The target was thioredoxin from Clostridium pasteurianum, and the binder was a 73-residue minibinder.

Target sequence: MARIINTFEFQDEVLNKSGIVIVDFFATWCASCKTLDPILDEISVYLKGKAKILKLDVNKSPEIAQKYEVSGVPIMILFRDGKAIDKIVGFQPKYVLRSKLQNLL

Starting binder sequence: DALVREFAEVLAEEEEFRRAVARRARAGRNRRAVRTAYFQYRIPRREFRENPDSREAIRDFREGLREARRRLR

This is the structural model for those sequences.
Amino acid sequence: MARIINTFEFQDEVLNKSGIVIVDFFATWCASCKTLDPILDEISVYLKGKAKILKLDVNKSPEIAQKYEVSGVPIMILFRDGKAIDKIVGFQPKYVLRSKLQNLL
Amino acid sequence: DALVREFAEVLAEEEEFRRAVARRARAGRNRRAVRTAYFQYRIPRREFRENPDSREAIRDFREGLREARRRLR
Repeated sequence: MARIINTFEFQDEVLNKSGIVIVDFFATWCASCKTLDPILDEISVYLKGKAKILKLDVNKSPEIAQKYEVSGVPIMILFRDGKAIDKIVGFQPKYVLRSKLQNLL
Repeated sequence: DALVREFAEVLAEEEEFRRAVARRARAGRNRRAVRTAYFQYRIPRREFRENPDSREAIRDFREGLREARRRLR
């Protein structure tokens, strides 16, 4: 399963990281977030060496979620060299996610 | 039926949450906790308002309300 990061780790693992980092914003009560988890695990294997997938709990790190204007979960925000370059809003099936990520990598 | 009852229950829980927020805001203490709780509540509320007849959205909202309410303790 992709690693869950906290507010402190976000700076080092996302903002200060070169390359592509994808952050999945989730909540523990979110049913569709749970459905997305195994899909992200499969995508992470596909992306090995090209991008890193991390997860952030919006209830444990509300400051980060507010900064990026997260108003619903799940939402994945794609970062390149510490800068947000795209968002994927809501649940998406594996095929759609692979296609979108292939186009960005 | 069960869905109608769950819908009514979540509306009652939302009202209780909003009253708790108002009480804490008037007291003037823990303003960061109040602001954060309201932010946490808005996320599942949006899902519920967009899908009010969805059992999944109702249940997500109830769980999200309970999570946000814990911030007010």

Every structure and every binding outcome described here was computed from modelled complexes of target and binder; none was measured.

**Step 1: E67Q**

The first mutation was E67Q, on helix 3 of the binder, and it was predicted to destabilize the complex. E67 had packed against the target's N59, while the model could not place Q67 reliably. The two side chains are close in size, so the main change was the loss of a negative charge. The contacts alone don't show why that should cost anything. The starting design stayed as the working design.

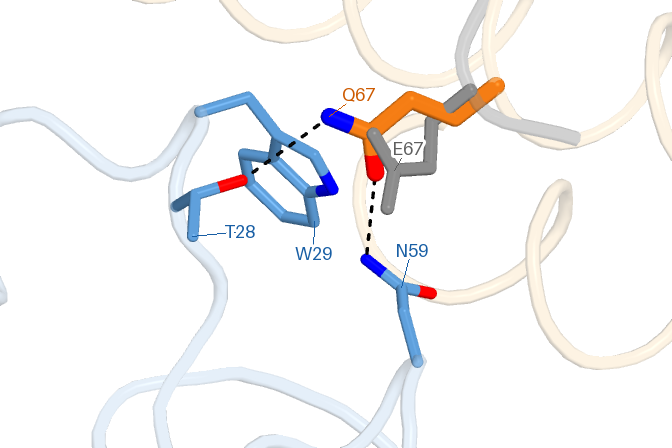
E67Q on the binder, with the old side chain in gray, the new one in orange and the target's T28, W29 and N59 in blue. The close-ups each come from a single predicted structure, whose polar contacts are dashed; the description keeps to bonds found in a majority of the models.

**Step 2: Q40L**

Next came Q40L, on helix 2, and it was predicted to stabilize the complex by a large margin. Q40 had packed on the target's N59 and hydrogen-bonded to both its side chain and its backbone. L40 gave up those hydrogen bonds and packed on V58, N59 and P62 instead. A likely reason is that a nonpolar side chain suits V58 and P62 better than an amide does. Elsewhere, the binder's D60 gained packing on C30. L40 entered the working design.

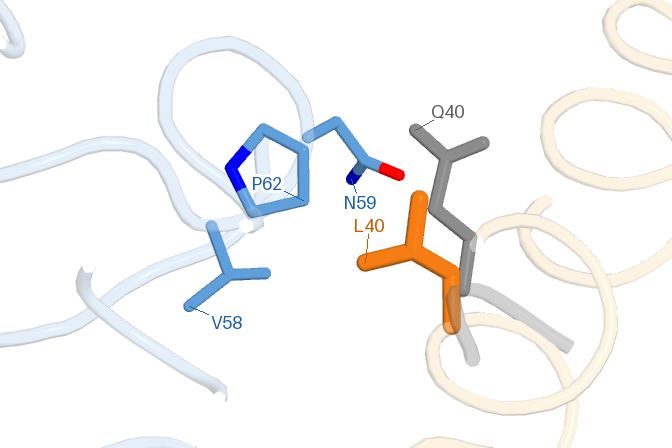
Q40L beside the target's V58, N59 and P62.

**Step 3: D60M and R71E**

Two helix 3 mutations were made together, D60M and R71E, and the pair was predicted to destabilize the complex. D60 had packed on the target's W29 and C30, and its side chain had hydrogen-bonded to the backbone of A31; M60 kept only the W29 packing. R71 had hydrogen-bonded to the backbone of N59, whereas E71 just grazed N59 and P62. Methionine's nonpolar side chain probably could not replace the hydrogen bond from D60, but the two effects can't be separated. Neither mutation was kept.

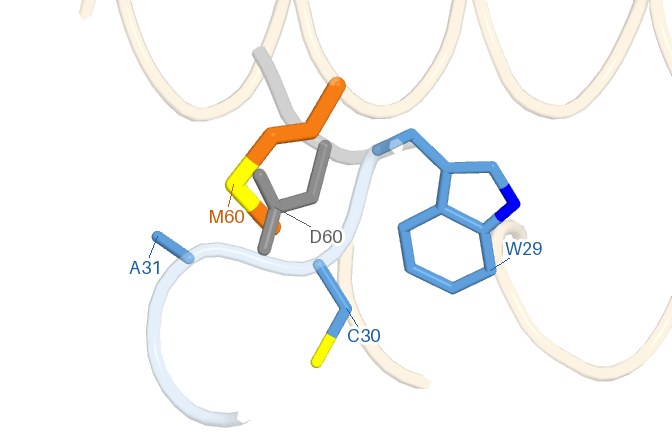
D60M beside the target's W29, C30 and A31.

**Step 4: P44A, E56Q and R71F**

This step combined P44A on helix 2 with E56Q and R71F on helix 3, and together they were predicted to stabilize the complex. A44 still packed on the target's W29, as P44 had, and Q56 still packed on A31, as E56 had. The clearest change was at 71, where arginine's hydrogen bond to the backbone of N59 gave way to phenylalanine packing on P62. That aromatic contact may have helped, though no single mutation can be credited. All three joined the working design.

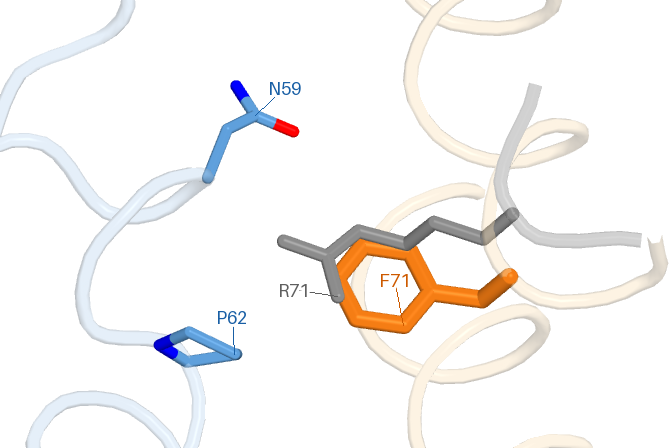
R71F beside the target's N59 and P62.

**Step 5: A2E, A27S and A57S**

Three alanines were replaced: A2E and A27S on helix 1, and A57S on helix 3. The set was predicted to destabilize the complex. None of these positions had a steady contact with the target, before or after. The shifts came elsewhere: I43 lost its packing on the target's V70 and Q56 its packing on A31, while E47 gained packing on W29. The contacts don't explain how the mutations caused this, and the working design was left unchanged.

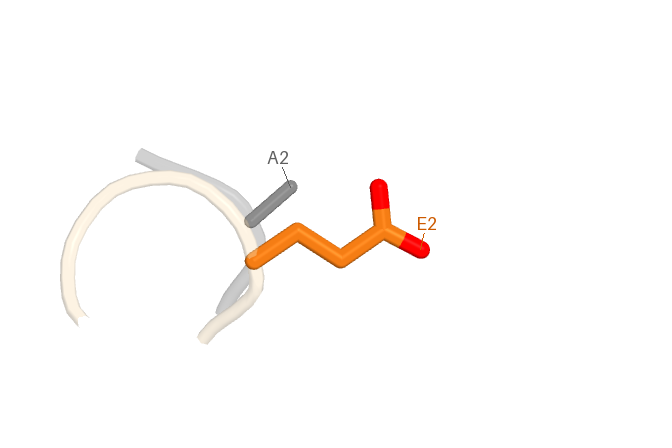
A2E on the binder, with no target residue close enough to be drawn.

**Step 6: D60N and F71L**

D60N and F71L, both on helix 3, were predicted to destabilize the complex strongly. D60 had packed on the target's W29 and hydrogen-bonded to the backbone of A31; N60 made only glancing contact with either. F71 had packed on P62, and L71 had no steady contact at all. Aspartate's negative charge may matter at 60, since an amide of similar size did not hold the same contacts. With F71 changed too, that remains a suggestion. Both mutations were dropped.

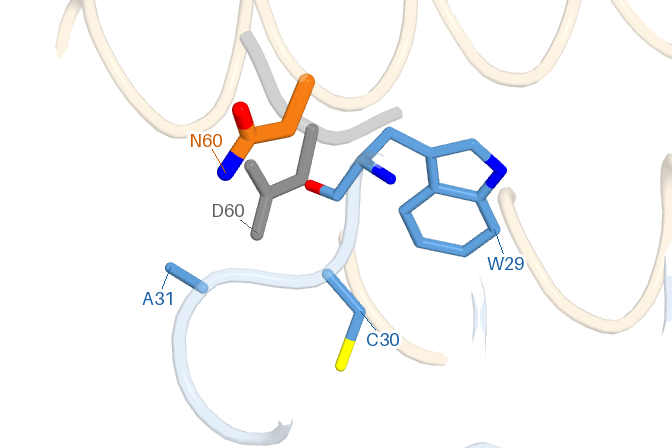
D60N beside the target's W29, C30 and A31.

**Step 7: F39L, L40I and R42W**

Three helix 2 mutations, F39L, L40I and R42W, were predicted as a group to destabilize the complex. F39 had packed on the target's A65, Q66 and V70; L39 reached P62 and Q66 instead. I40 kept V58 and N59 but lost P62, and position 42 merely brushed S71 either way. I43 also lost its packing on W29, and F71 its packing on P62. Leucine, smaller than phenylalanine and without its ring, may have filled the site less well. The working design kept F39, L40 and R42.

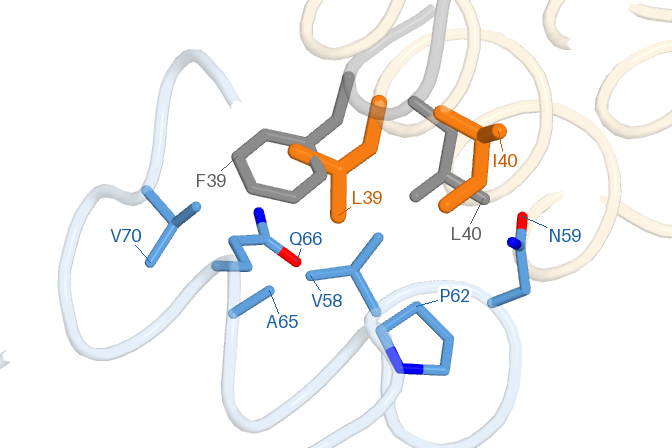
F39L and L40I beside the target's V58, N59, P62, A65, Q66 and V70.

**Step 8: F39Q**

F39Q was tried alone, and it was predicted to destabilize the complex by a wide margin. Of the three target residues F39 had packed on, A65, Q66 and V70, only Q66 was still in contact with Q39. D60 also lost its hydrogen bond to the backbone of A31. Glutamine is polar and has no ring, so it was probably a poor substitute beside A65 and V70. F39 stayed.

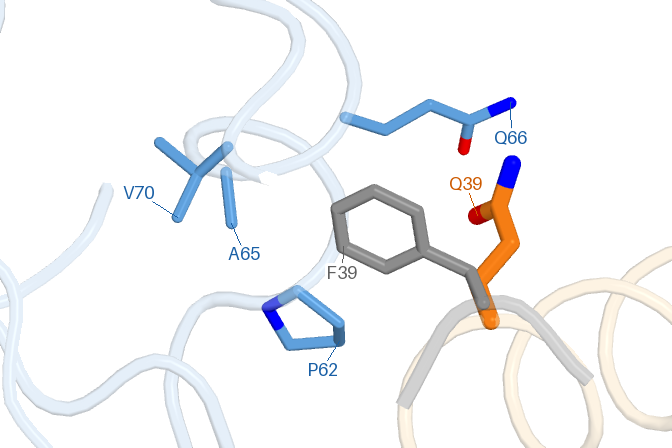
F39Q beside the target's P62, A65, Q66 and V70.

**Step 9: E47N and E67Q**

E47N on helix 2 was paired with E67Q on helix 3, now in a changed background, and the pair was predicted to stabilize the complex. E47 had made no steady contact; N47 packed on the target's W29 and V73, and its side chain hydrogen-bonded to the backbone of V73. Q67 kept the packing on N59 and added hydrogen bonds to T28 and N59. Both new side chains are uncharged and polar, which may suit these hydrogen bonds. The credit has to be shared, especially as E67Q alone had looked unfavorable earlier. Both mutations entered the working design.

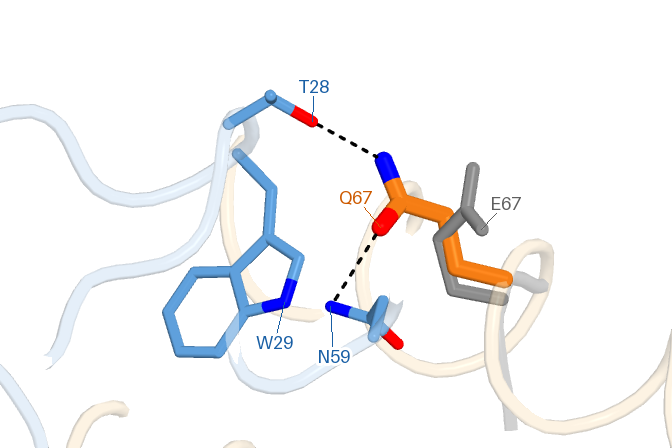
E67Q beside the target's T28, W29 and N59.

**Step 10: F39W and A44L**

F39W and A44L put larger side chains on helix 2, and together they were predicted to destabilize the complex strongly. This was not for want of contacts at the mutated sites. W39 packed on the target's P62, A65, Q66 and V70 and hydrogen-bonded to the backbone of V70, while L44 still packed on W29. But L40 lost P62, I43 lost V58, and N47 lost its hydrogen bond to the backbone of V73. The added bulk may have disturbed these neighbors. The working design did not change.

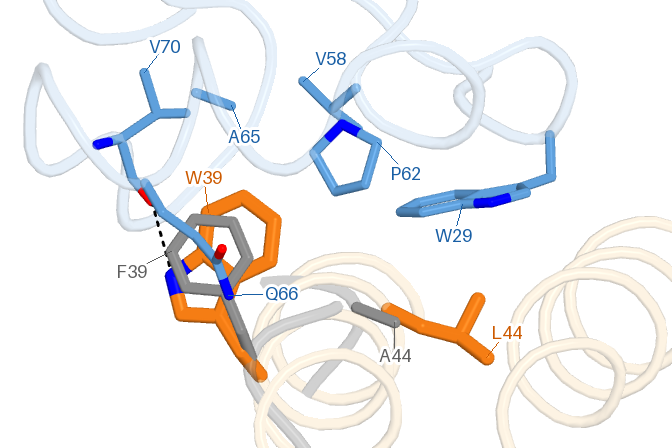
F39W and A44L beside the target's W29, V58, P62, A65, Q66 and V70.

**Step 11: T36L**

T36L, on helix 2, was predicted to leave the stability of the complex about where it was. T36 had packed on the target's P62; L36 did the same and also touched the target's E63. The binder's R32 gained a salt bridge with that same glutamate. These extra contacts apparently added little, and the contacts don't say why. T36 was retained.

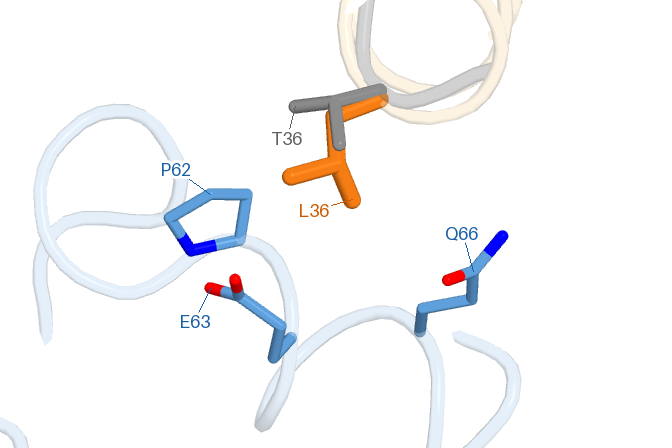
T36L beside the target's P62, E63 and Q66.

**Step 12: F39M, Q56R and G64V**

F39M on helix 2 was combined with Q56R and G64V on helix 3, and the trio was predicted to destabilize the complex severely. F39 had packed on the target's A65, Q66 and V70, Q56 had packed on A31, and G64 had only skimmed W29. None of the three new side chains could be placed reliably. Losing the aromatic ring at 39 may have contributed, but the step can't apportion the blame. None was carried forward.

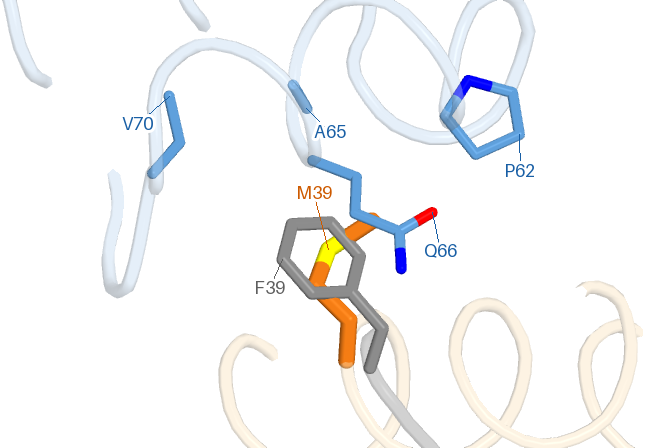
F39M beside the target's P62, A65, Q66 and V70.

**Step 13: R42L**

R42L, on helix 2, was tested by itself and predicted to make no real difference to stability. Arginine and leucine alike made only slight contact with the target's S71. With so little contact at stake, a change from charged to nonpolar probably had little to act on. R42 remained.

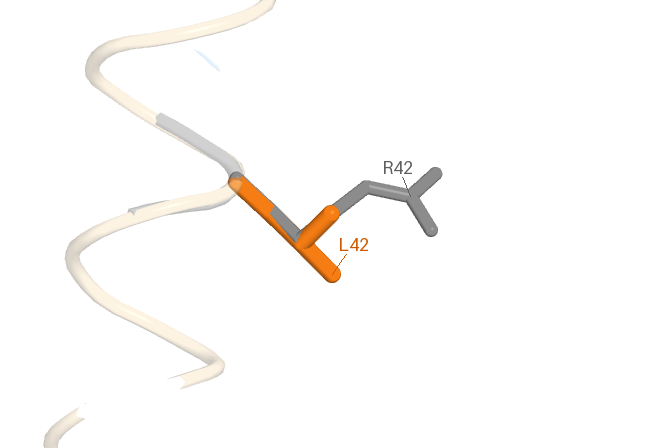
R42L on the binder, with no target residue close enough to be drawn.

**Step 14: F39W and F71H**

F39W returned, this time with F71H on helix 3, and the pair was predicted to destabilize the complex. W39 packed on the target's Q66 and E69 and hydrogen-bonded to the backbone of V70, but it lost the packing on A65 and V70. H71 exchanged F71's packing on P62 for a hydrogen bond to the backbone of N59. The new hydrogen bonds perhaps did not repay the lost nonpolar packing. Both phenylalanines stayed in the working design.

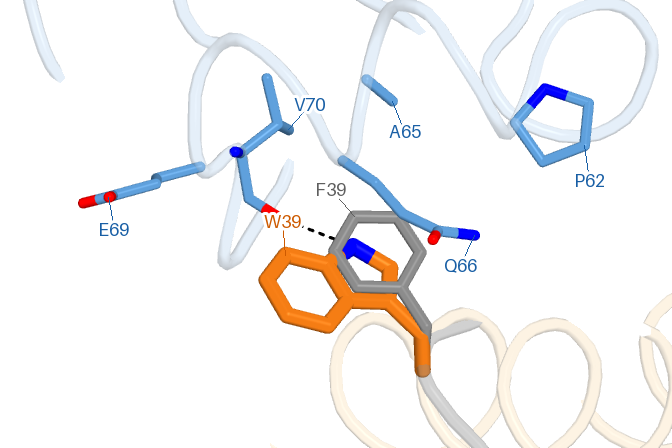
F39W beside the target's P62, A65, Q66, E69 and V70.

**Step 15: I43D and Q67E**

I43D on helix 2 came with Q67E on helix 3, and together they were predicted to destabilize the complex heavily. I43 had packed on the target's W29, V58, V70, S71, G72 and V73, the broadest set of contacts of any binder residue. Q67 had packed on N59 and hydrogen-bonded to T28 and N59. Neither replacement could be placed reliably. A charged aspartate is likely a poor match for so nonpolar a surface, though Q67E may have added to the loss. I43 and Q67 were kept.

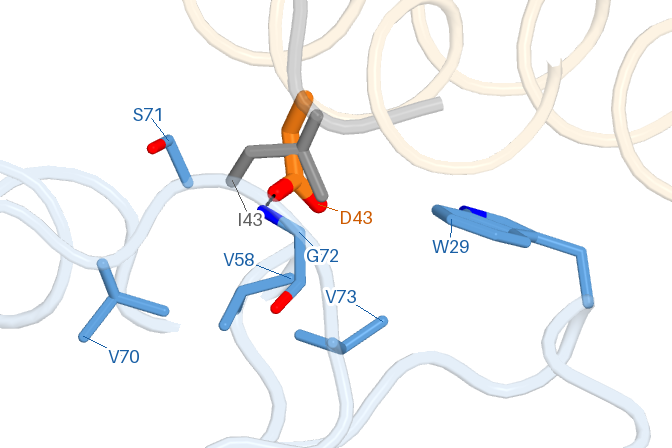
I43D beside the target's W29, V58, V70, S71, G72 and V73.

**Step 16: D1N and A68I**

D1N, in the loop at the start of the chain, and A68I, on helix 3, were predicted to have almost no net effect on stability. Position 1 touched nothing steadily, and position 68 just met the target's N59 before and after. Contacts did shift elsewhere: D60 gained C30 and Q67 gained W29, while F39 lost V70, I43 lost V58 and Q67 lost its packing on N59. These gains and losses may have roughly balanced. The working design stood.

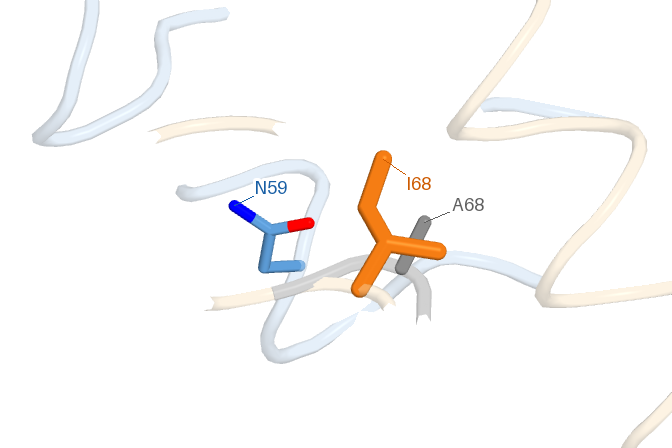
A68I beside the target's N59.

**Step 17: L40H, R42L and F71T**

L40H and R42L on helix 2 were joined by F71T on helix 3, and the three were predicted to destabilize the complex strongly. H40 packed on the target's N59 and hydrogen-bonded to its side chain and backbone, but lost V58 and P62. T71 lost P62 as well, and I43 lost V70 and S71. R42L had been neutral alone, so the likelier sources are 40 and 71, where nonpolar side chains gave way to more polar ones. None of the three was kept.

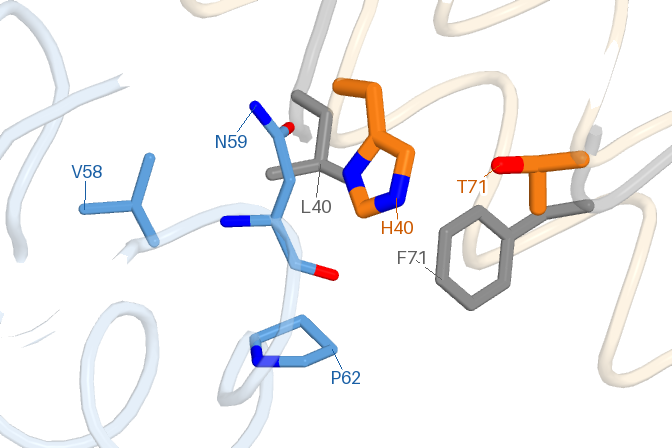
L40H and F71T beside the target's V58, N59 and P62.

**The final design**

The best design overall was the working design from step 9, which carried Q40L, P44A, E47N, E56Q, E67Q and R71F. It was predicted to form a far more stable complex than the starting design.

Final binder sequence: DALVREFAEVLAEEEEFRRAVARRARAGRNRRAVRTAYFLYRIARRNFRENPDSRQAIRDFREGLRQARRFLR

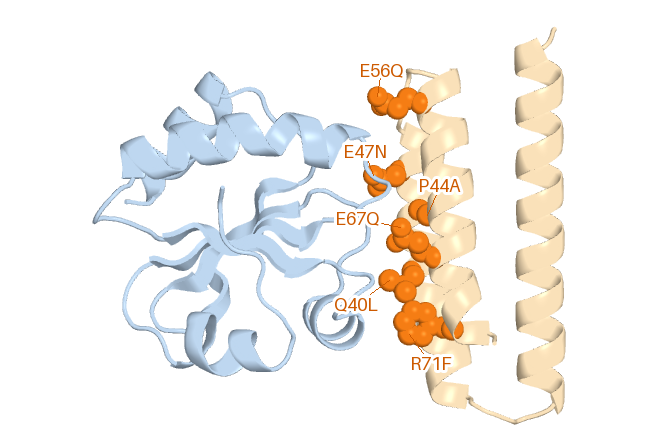
The whole final complex, with the target in pale blue, the binder in pale orange and the side chains that differ from the start as orange spheres.

**What this target wants from a binder**

The predictions favor a nonpolar core on helix 2. Position 40 wants leucine, facing V58, N59 and P62: the gain from glutamine was isolated, while isoleucine and histidine appeared only in losing combinations. Position 39 wants phenylalanine, against A65, Q66 and V70. Glutamine failed there alone, and leucine, methionine and tryptophan failed in company. Position 43 seems to want isoleucine, and a charge there is best avoided. At 44, small alanine sat well against W29, while leucine was tried only alongside F39W.

On helix 3, the predictions favor aspartate at 60, next to W29 and the backbone of A31, and phenylalanine at 71, against P62, though every test of either position came with other mutations. Asparagine at 47 and glutamine at 67 look useful as a pair for polar contacts with V73, T28 and N59; glutamine at 67 did not help by itself in the starting design. Positions 36 and 42 tolerated leucine without benefit, so they offer little leverage. Above all, the predictions warn against trading nonpolar packing for hydrogen bonds at 40, and against assuming that a larger side chain or an extra contact will mean a more stable complex.